# Side-chain swaps in a minibinder against a bacterial heme-binding protein

The target is a heme-binding protein from bacteria. Its site combines a largely nonpolar stretch of helices and loops with several charged and polar side chains.

Target sequence: MKTVPSLKLTEEGAATILQAALQKARSMKVIVSIAVVDDGGHLLAFMRNDGARLHTVPVALAKARSAALTRNPSGKKSPSGRDMDDHQALAITLAAGPGSIVTFPGGVPISVTGHFVGAVGVSGAKSEEDREIAEAGIAALGT

The starting design is a 74-residue minibinder that meets this site with two helices and their connecting loop.

Starting sequence: HNMITEEEVDALEDEKLSLQLQFFAALHAFQAEHGINPKVPLPPEIEDLYEAASAAEKAFDDAMDELEEQQAQQ

A model of the two together, with the target as the first chain:
Amino acid sequence: MKTVPSLKLTEEGAATILQAALQKARSMKVIVSIAVVDDGGHLLAFMRNDGARLHTVPVALAKARSAALTRNPSGKKSPSGRDMDDHQALAITLAAGPGSIVTFPGGVPISVTGHFVGAVGVSGAKSEEDREIAEAGIAALGT
Amino acid sequence: HNMITEEEVDALEDEKLSLQLQFFAALHAFQAEHGINPKVPLPPEIEDLYEAASAAEKAFDDAMDELEEQQAQQ
């Protein structure tokens, strides 16, 4: 077979994810930037909370792009779930090339019925909270 | 007396984000010059910057935990 069917995240789906992630951030009383990207790592939706530090903007996008590229959460966990030390994390970041991998938590891939469709990146809260906010947004798709 | 302030937590957040972006920029510049070549060793300065960014992230996370605990006790 030369091609296979795939799914594409729509603007409505990206907006749903964004709003659910914003609600989670509000419930946690944290201030963040949230990026939603497609399966190519291109921006579909973005929100910066009032009061979020401006540096959270590029960092949230970088985390989303990393999760889209690897199809794994951004952070220091291997695809099998093992923790990586700083040396291992730096080595994989270097091997992947410029602008490809970020090992700071908060980027999470989106899959629907086994199809990879994009990713979410969050920056501005504690590292675990950034990941939880992203996961809450994705959960709103019913995935 | 040893209570963390919101100003101290804000400063730790700024430092974390600044170091993360400095690391991204330094690594990008190194890879633009040398590509993905395992025979070119990573400069110690970039490794130190990554470790500093990682330490700053932990310091911010810990400071946020401490601030939240203080506020919950009021």
């Amino acid at each position: 077979m030369k091609t296979v069917p795939s799914l594409k995240l729509t603007e409505e789906g990206a907006a749903t994810i964004l709003q659910a992630a914003l609600q989670k951030a509000r419930s946690m009383k944290v201030i963040v930037s949230i990026a939603v990207v497609d399966d190519g790592g291109h921006l579909l939706a973005f929100m910066r909370n009032d009061g979020a530090r401006l540096h959270t903007v590029p960092v949230a996008l970088a985390k989303a792009r990393s999760a889209a590229l690897t199809r794994n959460p951004s952070g220091k966990k291997s695809p099998s779930g093992r923790d990586m030390d700083d040396h291992q994390a730096l080595a994989i970041t270097l091997a992947a090339g410029p602008g490809s991998i970020v090992t700071f938590p908060g980027g999470v891939p989106i899959s629907v019925t086994g199809h990879f469709v994009g990713a979410v990146g969050v920056s501005g809260a504690k590292s675990e909270e950034d990941r939880e906010i992203a996961e809450a947004g994705i959960a709103a798709l019913g995935t | 007396h040893n209570m963390i302030t919101e100003e101290e937590v804000d400063a730790l957040e700024d430092e974390k984000l600044s170091l993360q972006l400095q690391f991204f920029a330094a690594l990008h510049a190194f890879q633009a010059e040398h590509g993905i070549n395992p025979k070119v060793p990573l400069p110690p300065e970039i490794e130190d910057l990554y470790e500093a960014a990682s330490a700053a992230e932990k310091a911010f996370d810990d400071a946020m935990d401490e601030l939240e605990e203080q506020q919950a006790q009021q």

All structures and outcomes here are computed rather than measured, so real binding may differ. Each mutant is built on and compared with the template, meaning the best design up to that point.

## Phe24Met

Phe24, in the binder's first helix, rests against target Ala62, Val102 and Phe104. Under Phe24Met, predicted binding is far better, and this mutant becomes the template.

Methionine keeps Val102 and Phe104 but gives up Ala62. Binder Leu27, His28 and Ala53 also lose contacts, so the contacts alone do not explain the gain. A flexible side chain may fit this nonpolar patch more easily than a rigid ring.

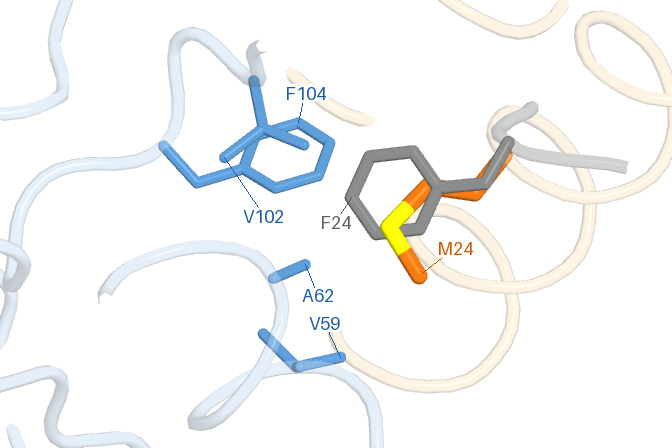
Phe24Met beside target Val59, Ala62, Val102 and Phe104, with the old side chain gray, the new one orange and target residues blue. In every panel, a dashed line is a polar contact in that particular model; some don't hold up in repeat predictions, and the text doesn't count them.

## His34Asn + Tyr50Phe

Binder His34, in the first helix, has no lasting contact with the target. Tyr50, in the second, touches target Asp86, Ala89 and Leu90 and hydrogen-bonds to Thr103. In our computational screen, His34Asn + Tyr50Phe is predicted to weaken binding, and neither swap is carried forward.

Asn34 also makes no lasting contact. Phe50 touches the same residues as tyrosine but cannot hydrogen-bond to Thr103. That loss is a plausible cause, though this mutant cannot separate the two swaps.

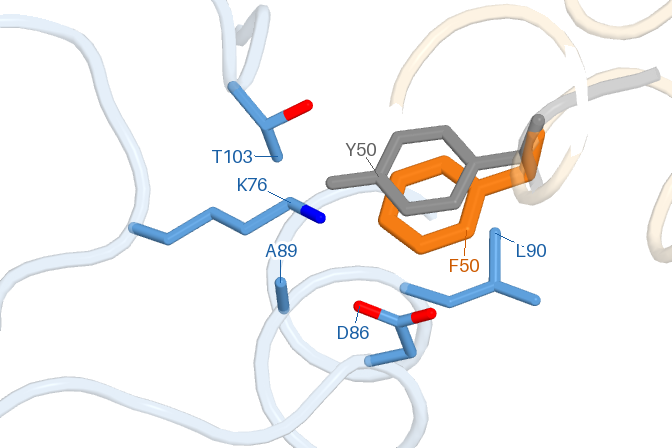
Tyr50Phe with target Lys76, Asp86, Ala89, Leu90 and Thr103.

## Tyr50Phe

Alone, Tyr50Phe removes just the hydroxyl that bonds to target Thr103. This mutant's predicted binding falls short of the template's, so the template stays.

The ring still touches target Asp86, Ala89, Leu90 and Thr103, and binder Leu27 gains target Thr93, as it does in the double mutant. The swap is therefore costly without His34Asn, probably because nothing in this template replaces the hydrogen bond.

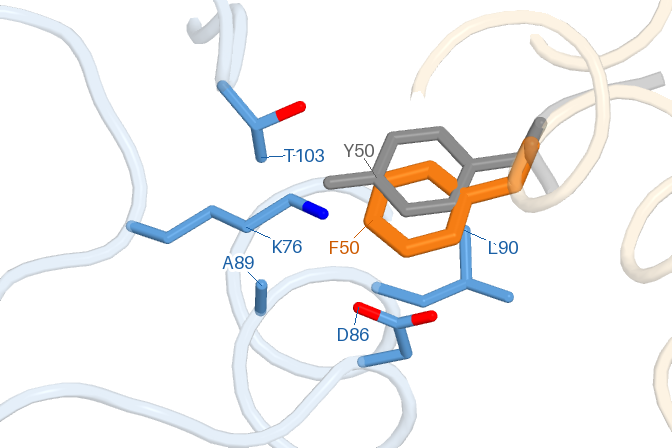
Tyr50Phe among target Lys76, Asp86, Ala89, Leu90 and Thr103.

## Ser54His

Ser54, in the binder's second helix, hydrogen-bonds to target Lys76. Following Ser54His, the target is expected to be bound better than by the template, and His54 is carried forward with Met24.

Histidine lies against target Lys76, Thr103 and Phe104 and hydrogen-bonds to Thr103. Binder Gln31 also gains a bond to the backbone of target Thr93. The likely advantage is that histidine covers more surface than serine while still offering a polar partner.

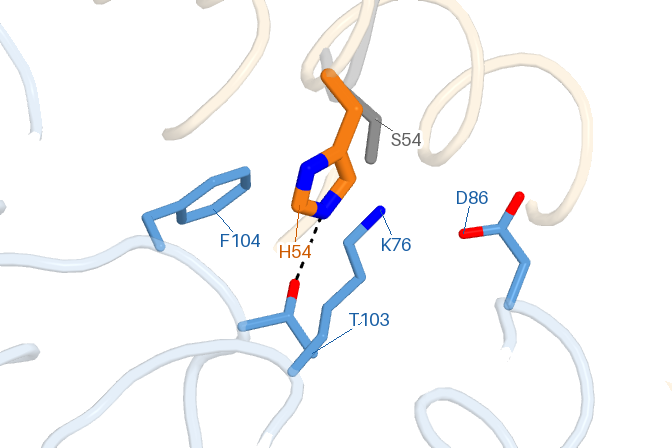
Ser54His with target Lys76, Asp86, Thr103 and Phe104.

## His28Ile

In the current template, His28 of the first helix touches target Pro98. With His28Ile, the binder ends up with weaker predicted binding, and histidine stays.

Isoleucine reaches both Pro98 and Gly99, but binder Gln31 loses its hydrogen bonds to the backbone of target Thr93 and Gly97. The branched side chain may shift the helix against this loop, costing more than the added contact returns.

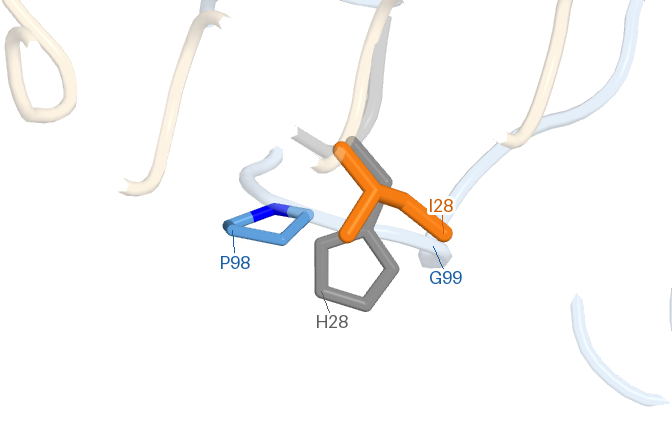
His28Ile beside target Pro98 and Gly99.

## His54Phe

Binder His54 touches target Lys76, Thr103 and Phe104 and hydrogen-bonds to Thr103. For His54Phe, computed binding deteriorates sharply relative to the template, and the swap is dropped.

Phenylalanine keeps only Lys76, and binder Tyr50 loses the hydrogen bond it now makes to target Asp86. A ring alone seems insufficient here: histidine's polar nitrogens and smaller size probably let it settle against Thr103 and Phe104.

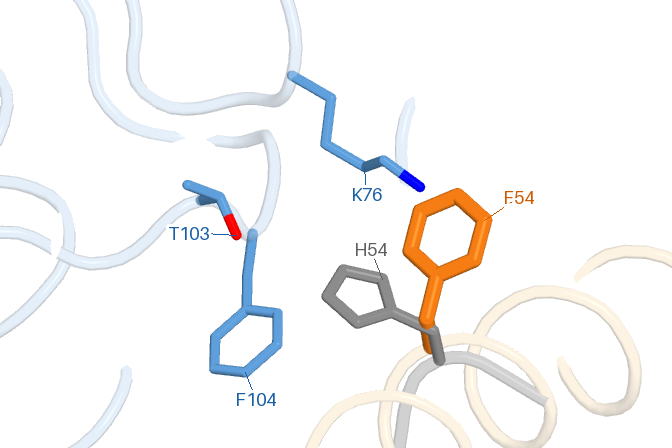
His54Phe with target Lys76, Thr103 and Phe104.

## Tyr50Arg

Binder Tyr50 hydrogen-bonds to target Asp86 and also touches Leu90 and Thr103. Under Tyr50Arg, predicted binding is far worse, and the template is unchanged.

The mutant cannot be placed reliably on the target, so its contacts are unknown. Arginine could in principle pair with Asp86, but a long, charged side chain is probably a poor substitute for a ring against Leu90.

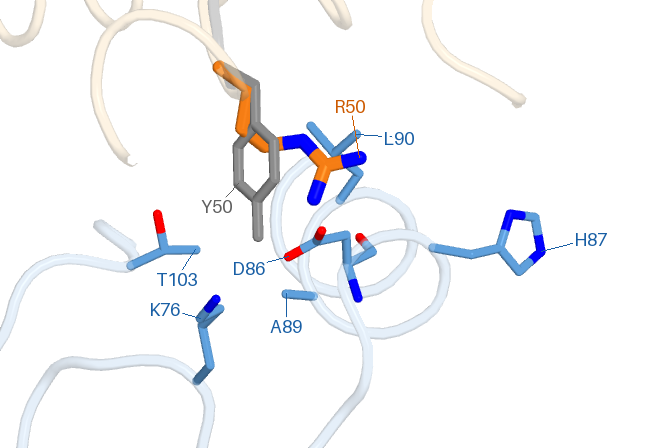
Tyr50Arg laid onto the template's pose, with target Lys76, Asp86, His87, Ala89, Leu90 and Thr103.

## Tyr50Phe + Glu68Gln

Binder Tyr50 bonds to target Asp86 and touches Leu90 and Thr103. Glu68, late in the binder's second helix, forms a salt bridge with target Lys126 but sits near the similarly charged Glu129. In our computational screen, Tyr50Phe + Glu68Gln is predicted to strengthen binding, and both swaps enter the template.

Phe50 touches target Asp86, Ala89 and Leu90, while Gln68 hydrogen-bonds to both Lys126 and Glu129. The neutral amide may relieve charge repulsion. Losing the tyrosine hydroxyl may also cost less than before, now that His54 bonds to Thr103. Neither swap is tested alone on this template, so neither can take the credit.

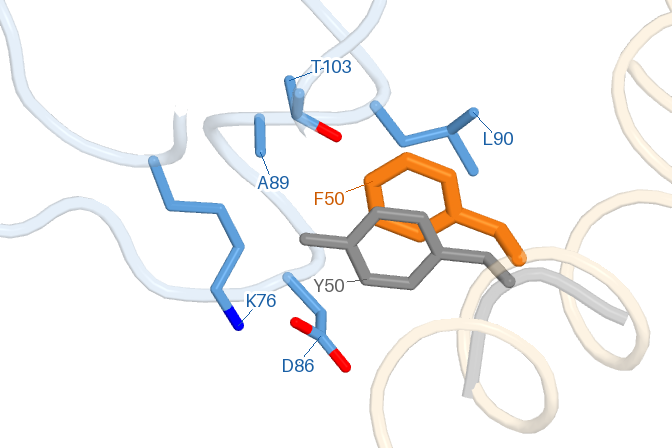
Tyr50Phe beside target Lys76, Asp86, Ala89, Leu90 and Thr103.

## Glu13Ser

Glu13, in the binder's first helix, lies against target Arg53 and forms a salt bridge with it. The Glu13Ser mutant's predicted binding parallels the template's, and glutamate stays.

Serine only grazes Arg53. The lost salt bridge may be dispensable because binder Asp10 and Asp14 pair with the same arginine.

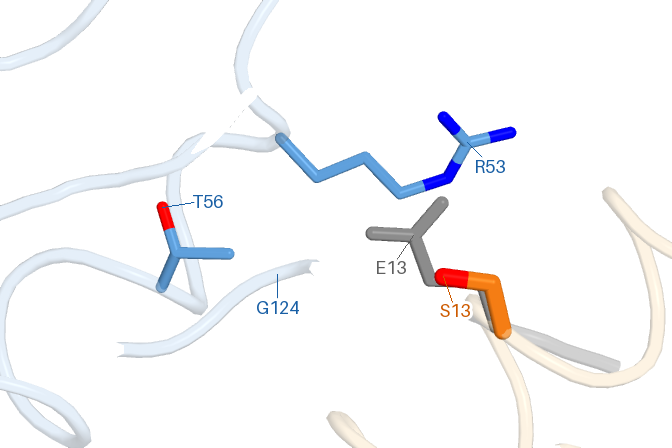
Glu13Ser with target Arg53, Thr56 and Gly124.

## Ser18Asp

Ser18, also in the binder's first helix, makes only marginal contact with target His55. Following Ser18Asp, the target is expected to be bound about as well as by the template, and the swap is not kept.

Aspartate gains a hydrogen bond to His55. At the rim of an interface, such a bond may do little more than replace bonds to water.

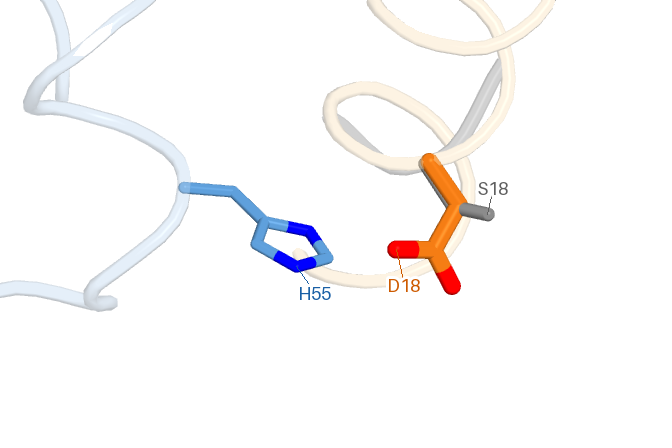
Ser18Asp beside target His55.

## Ile36Thr

Ile36, in the binder's connecting loop, touches target Gly97. With Ile36Thr, the binder is predicted to bind about as well as before, and isoleucine stays.

The smaller, more polar threonine loses Gly97 and just brushes target Leu94. This suggests that the original contact contributes little.

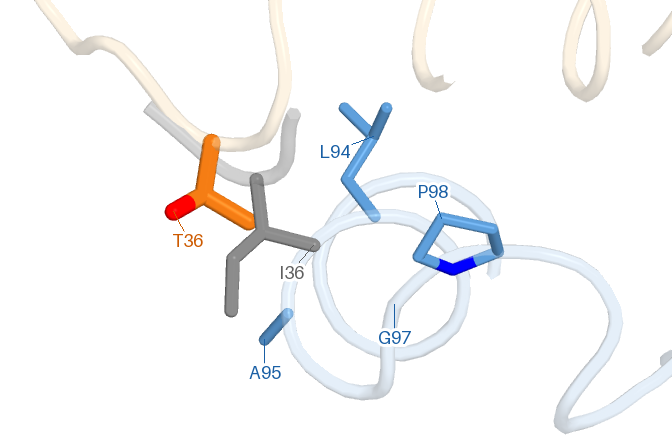
Ile36Thr with target Leu94, Ala95, Gly97 and Pro98.

## Ile36His

Ile36His puts a polar ring in place of the same binder isoleucine beside target Gly97. Relative to the template, computed binding is essentially unchanged, and the swap is set aside.

Histidine makes no persistent contact with the target, which again suggests that the interface depends little on this side chain.

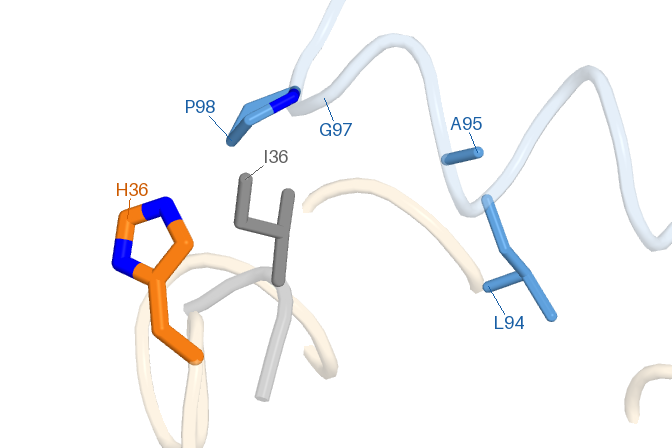
Ile36His with target Leu94, Ala95, Gly97 and Pro98.

## Met64Asp

Met64, in the binder's second helix, rests against target Lys126. Under Met64Asp, predicted binding is about the same, and the template keeps methionine.

Aspartate retains the contact and adds a salt bridge to Lys126, but it brings negative charge close to target Glu129. Binder Gln68 also loses its bond to Glu129. The gains and losses plausibly cancel.

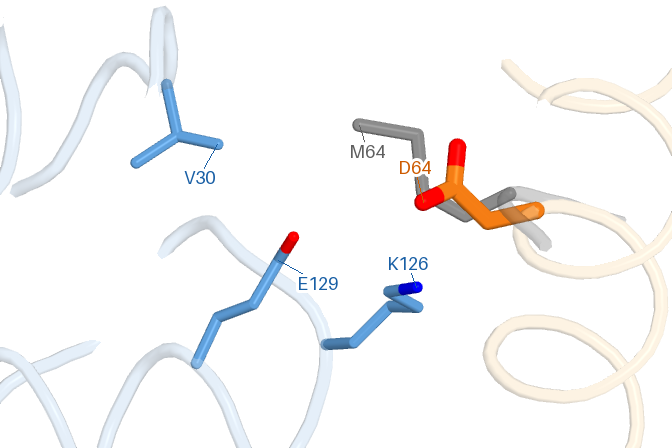
Met64Asp with target Val30, Lys126 and Glu129.

## Ile36Leu

Ile36Leu moves the branch point of the binder side chain that touches target Gly97. In our computational screen, it is predicted to leave binding about unchanged, and it is not carried forward.

Leucine only skims target Leu94 and Ala95. Together with threonine and histidine, it points to a position that tolerates varied shape and polarity.

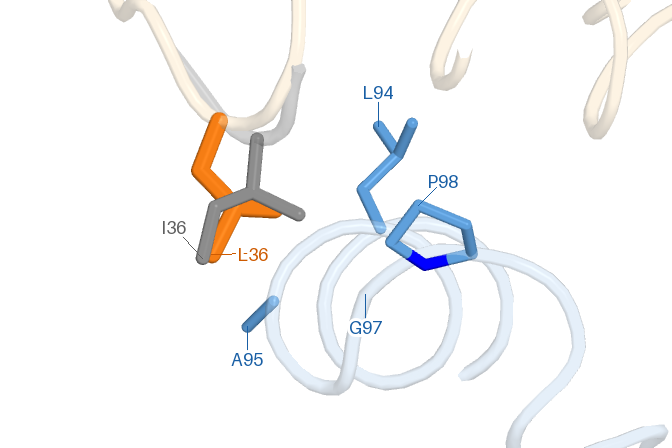
Ile36Leu with target Leu94, Ala95, Gly97 and Pro98.

## Glu13Trp

Glu13Trp puts a bulky aromatic group where the binder's glutamate pairs with target Arg53. This mutant's predicted binding falls far below the template's, and the swap is dropped.

Tryptophan touches target Arg53 and Gly124 and hydrogen-bonds to the Gly124 backbone. Elsewhere, new contacts form with target Ala125, Lys126 and Ser127, while binder Asp10 no longer lies against Arg53 and binder Leu21 loses target Val59. Serine gives up the same salt bridge without penalty, so the likelier cause is bulk that shifts how the binder sits.

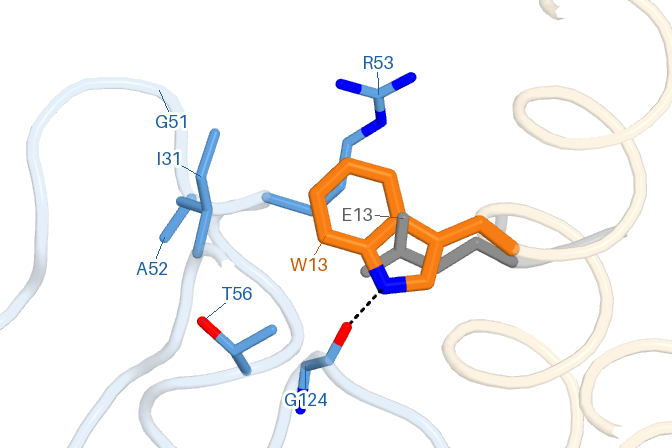
Glu13Trp with target Ile31, Gly51, Ala52, Arg53, Thr56 and Gly124.

## His54Ser

His54Ser restores the binder's starting residue where histidine touches target Lys76 and Phe104 and bonds to Thr103. Following this swap, the target is expected to be bound far worse than by the template, so histidine stays.

Serine hydrogen-bonds to Lys76 but reaches neither Thr103 nor Phe104. Binder Phe50 and Ala53 also lose target Ala89 and Phe104, respectively. The penalty is larger than the earlier gain from Ser54His, perhaps because position 50 no longer has a hydroxyl to offer Thr103.

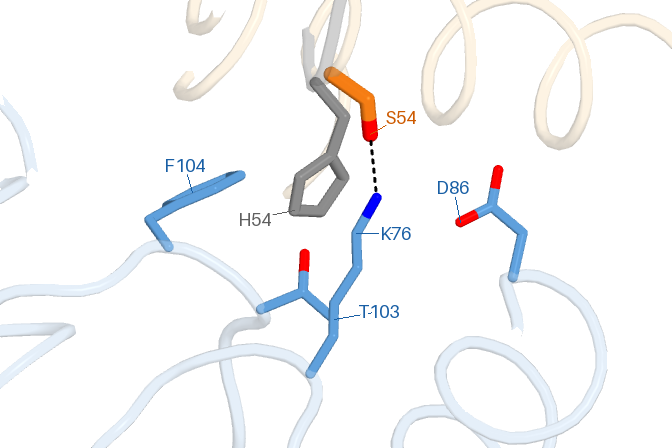
His54Ser with target Lys76, Asp86, Thr103 and Phe104.

## The resulting design

The best design overall carries Phe24Met + Tyr50Phe + Ser54His + Glu68Gln. It is predicted to bind far better than the starting design, and its interface is modelled with confidence.

Final sequence: HNMITEEEVDALEDEKLSLQLQFMAALHAFQAEHGINPKVPLPPEIEDLFEAAHAAEKAFDDAMDELQEQQAQQ

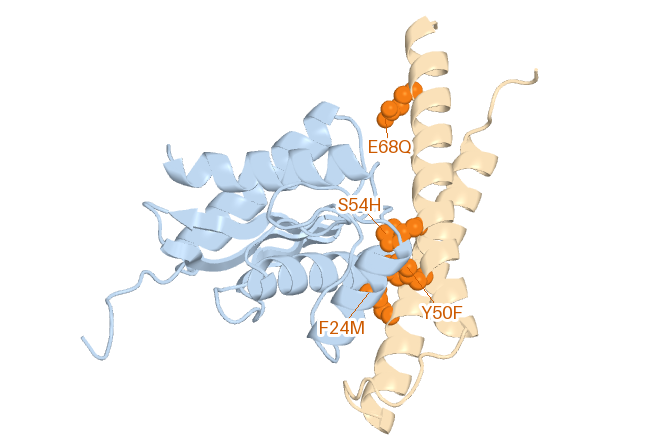
The whole final complex, with the target pale blue, the binder pale orange and the side chains that differ from the start as orange spheres.

## What this target wants from a binder

The predictions favor a hydrogen-bond partner for target Thr103. Histidine at binder position 54 serves best among the residues tried, and it also covers target Lys76 and Phe104. Position 50 favors an aromatic ring against target Leu90, with tyrosine preferred when position 54 is serine. At position 24, facing target Val102, methionine is favored over phenylalanine.

Around these, binder Leu17, Leu21, Phe23, Leu27 and Leu42 supply nonpolar contacts, while Gln31 and Asp61 bond to the target backbone. Binder Asp10 and Asp14 pair with target Arg53, and binder Asp65 with target Lys126. These roles are modelled but not tested by swaps. Near target Lys126 and Glu129, a neutral amide at binder position 68 is favored, at least alongside Phe50, whereas an extra acid at position 64 brings no net gain.

The predictions are indifferent to serine at binder position 13, aspartate at 18 and the swaps tried at 36. They favor avoiding tryptophan at 13, isoleucine at 28, arginine at 50, and phenylalanine or serine at 54, even where such a swap adds new contacts.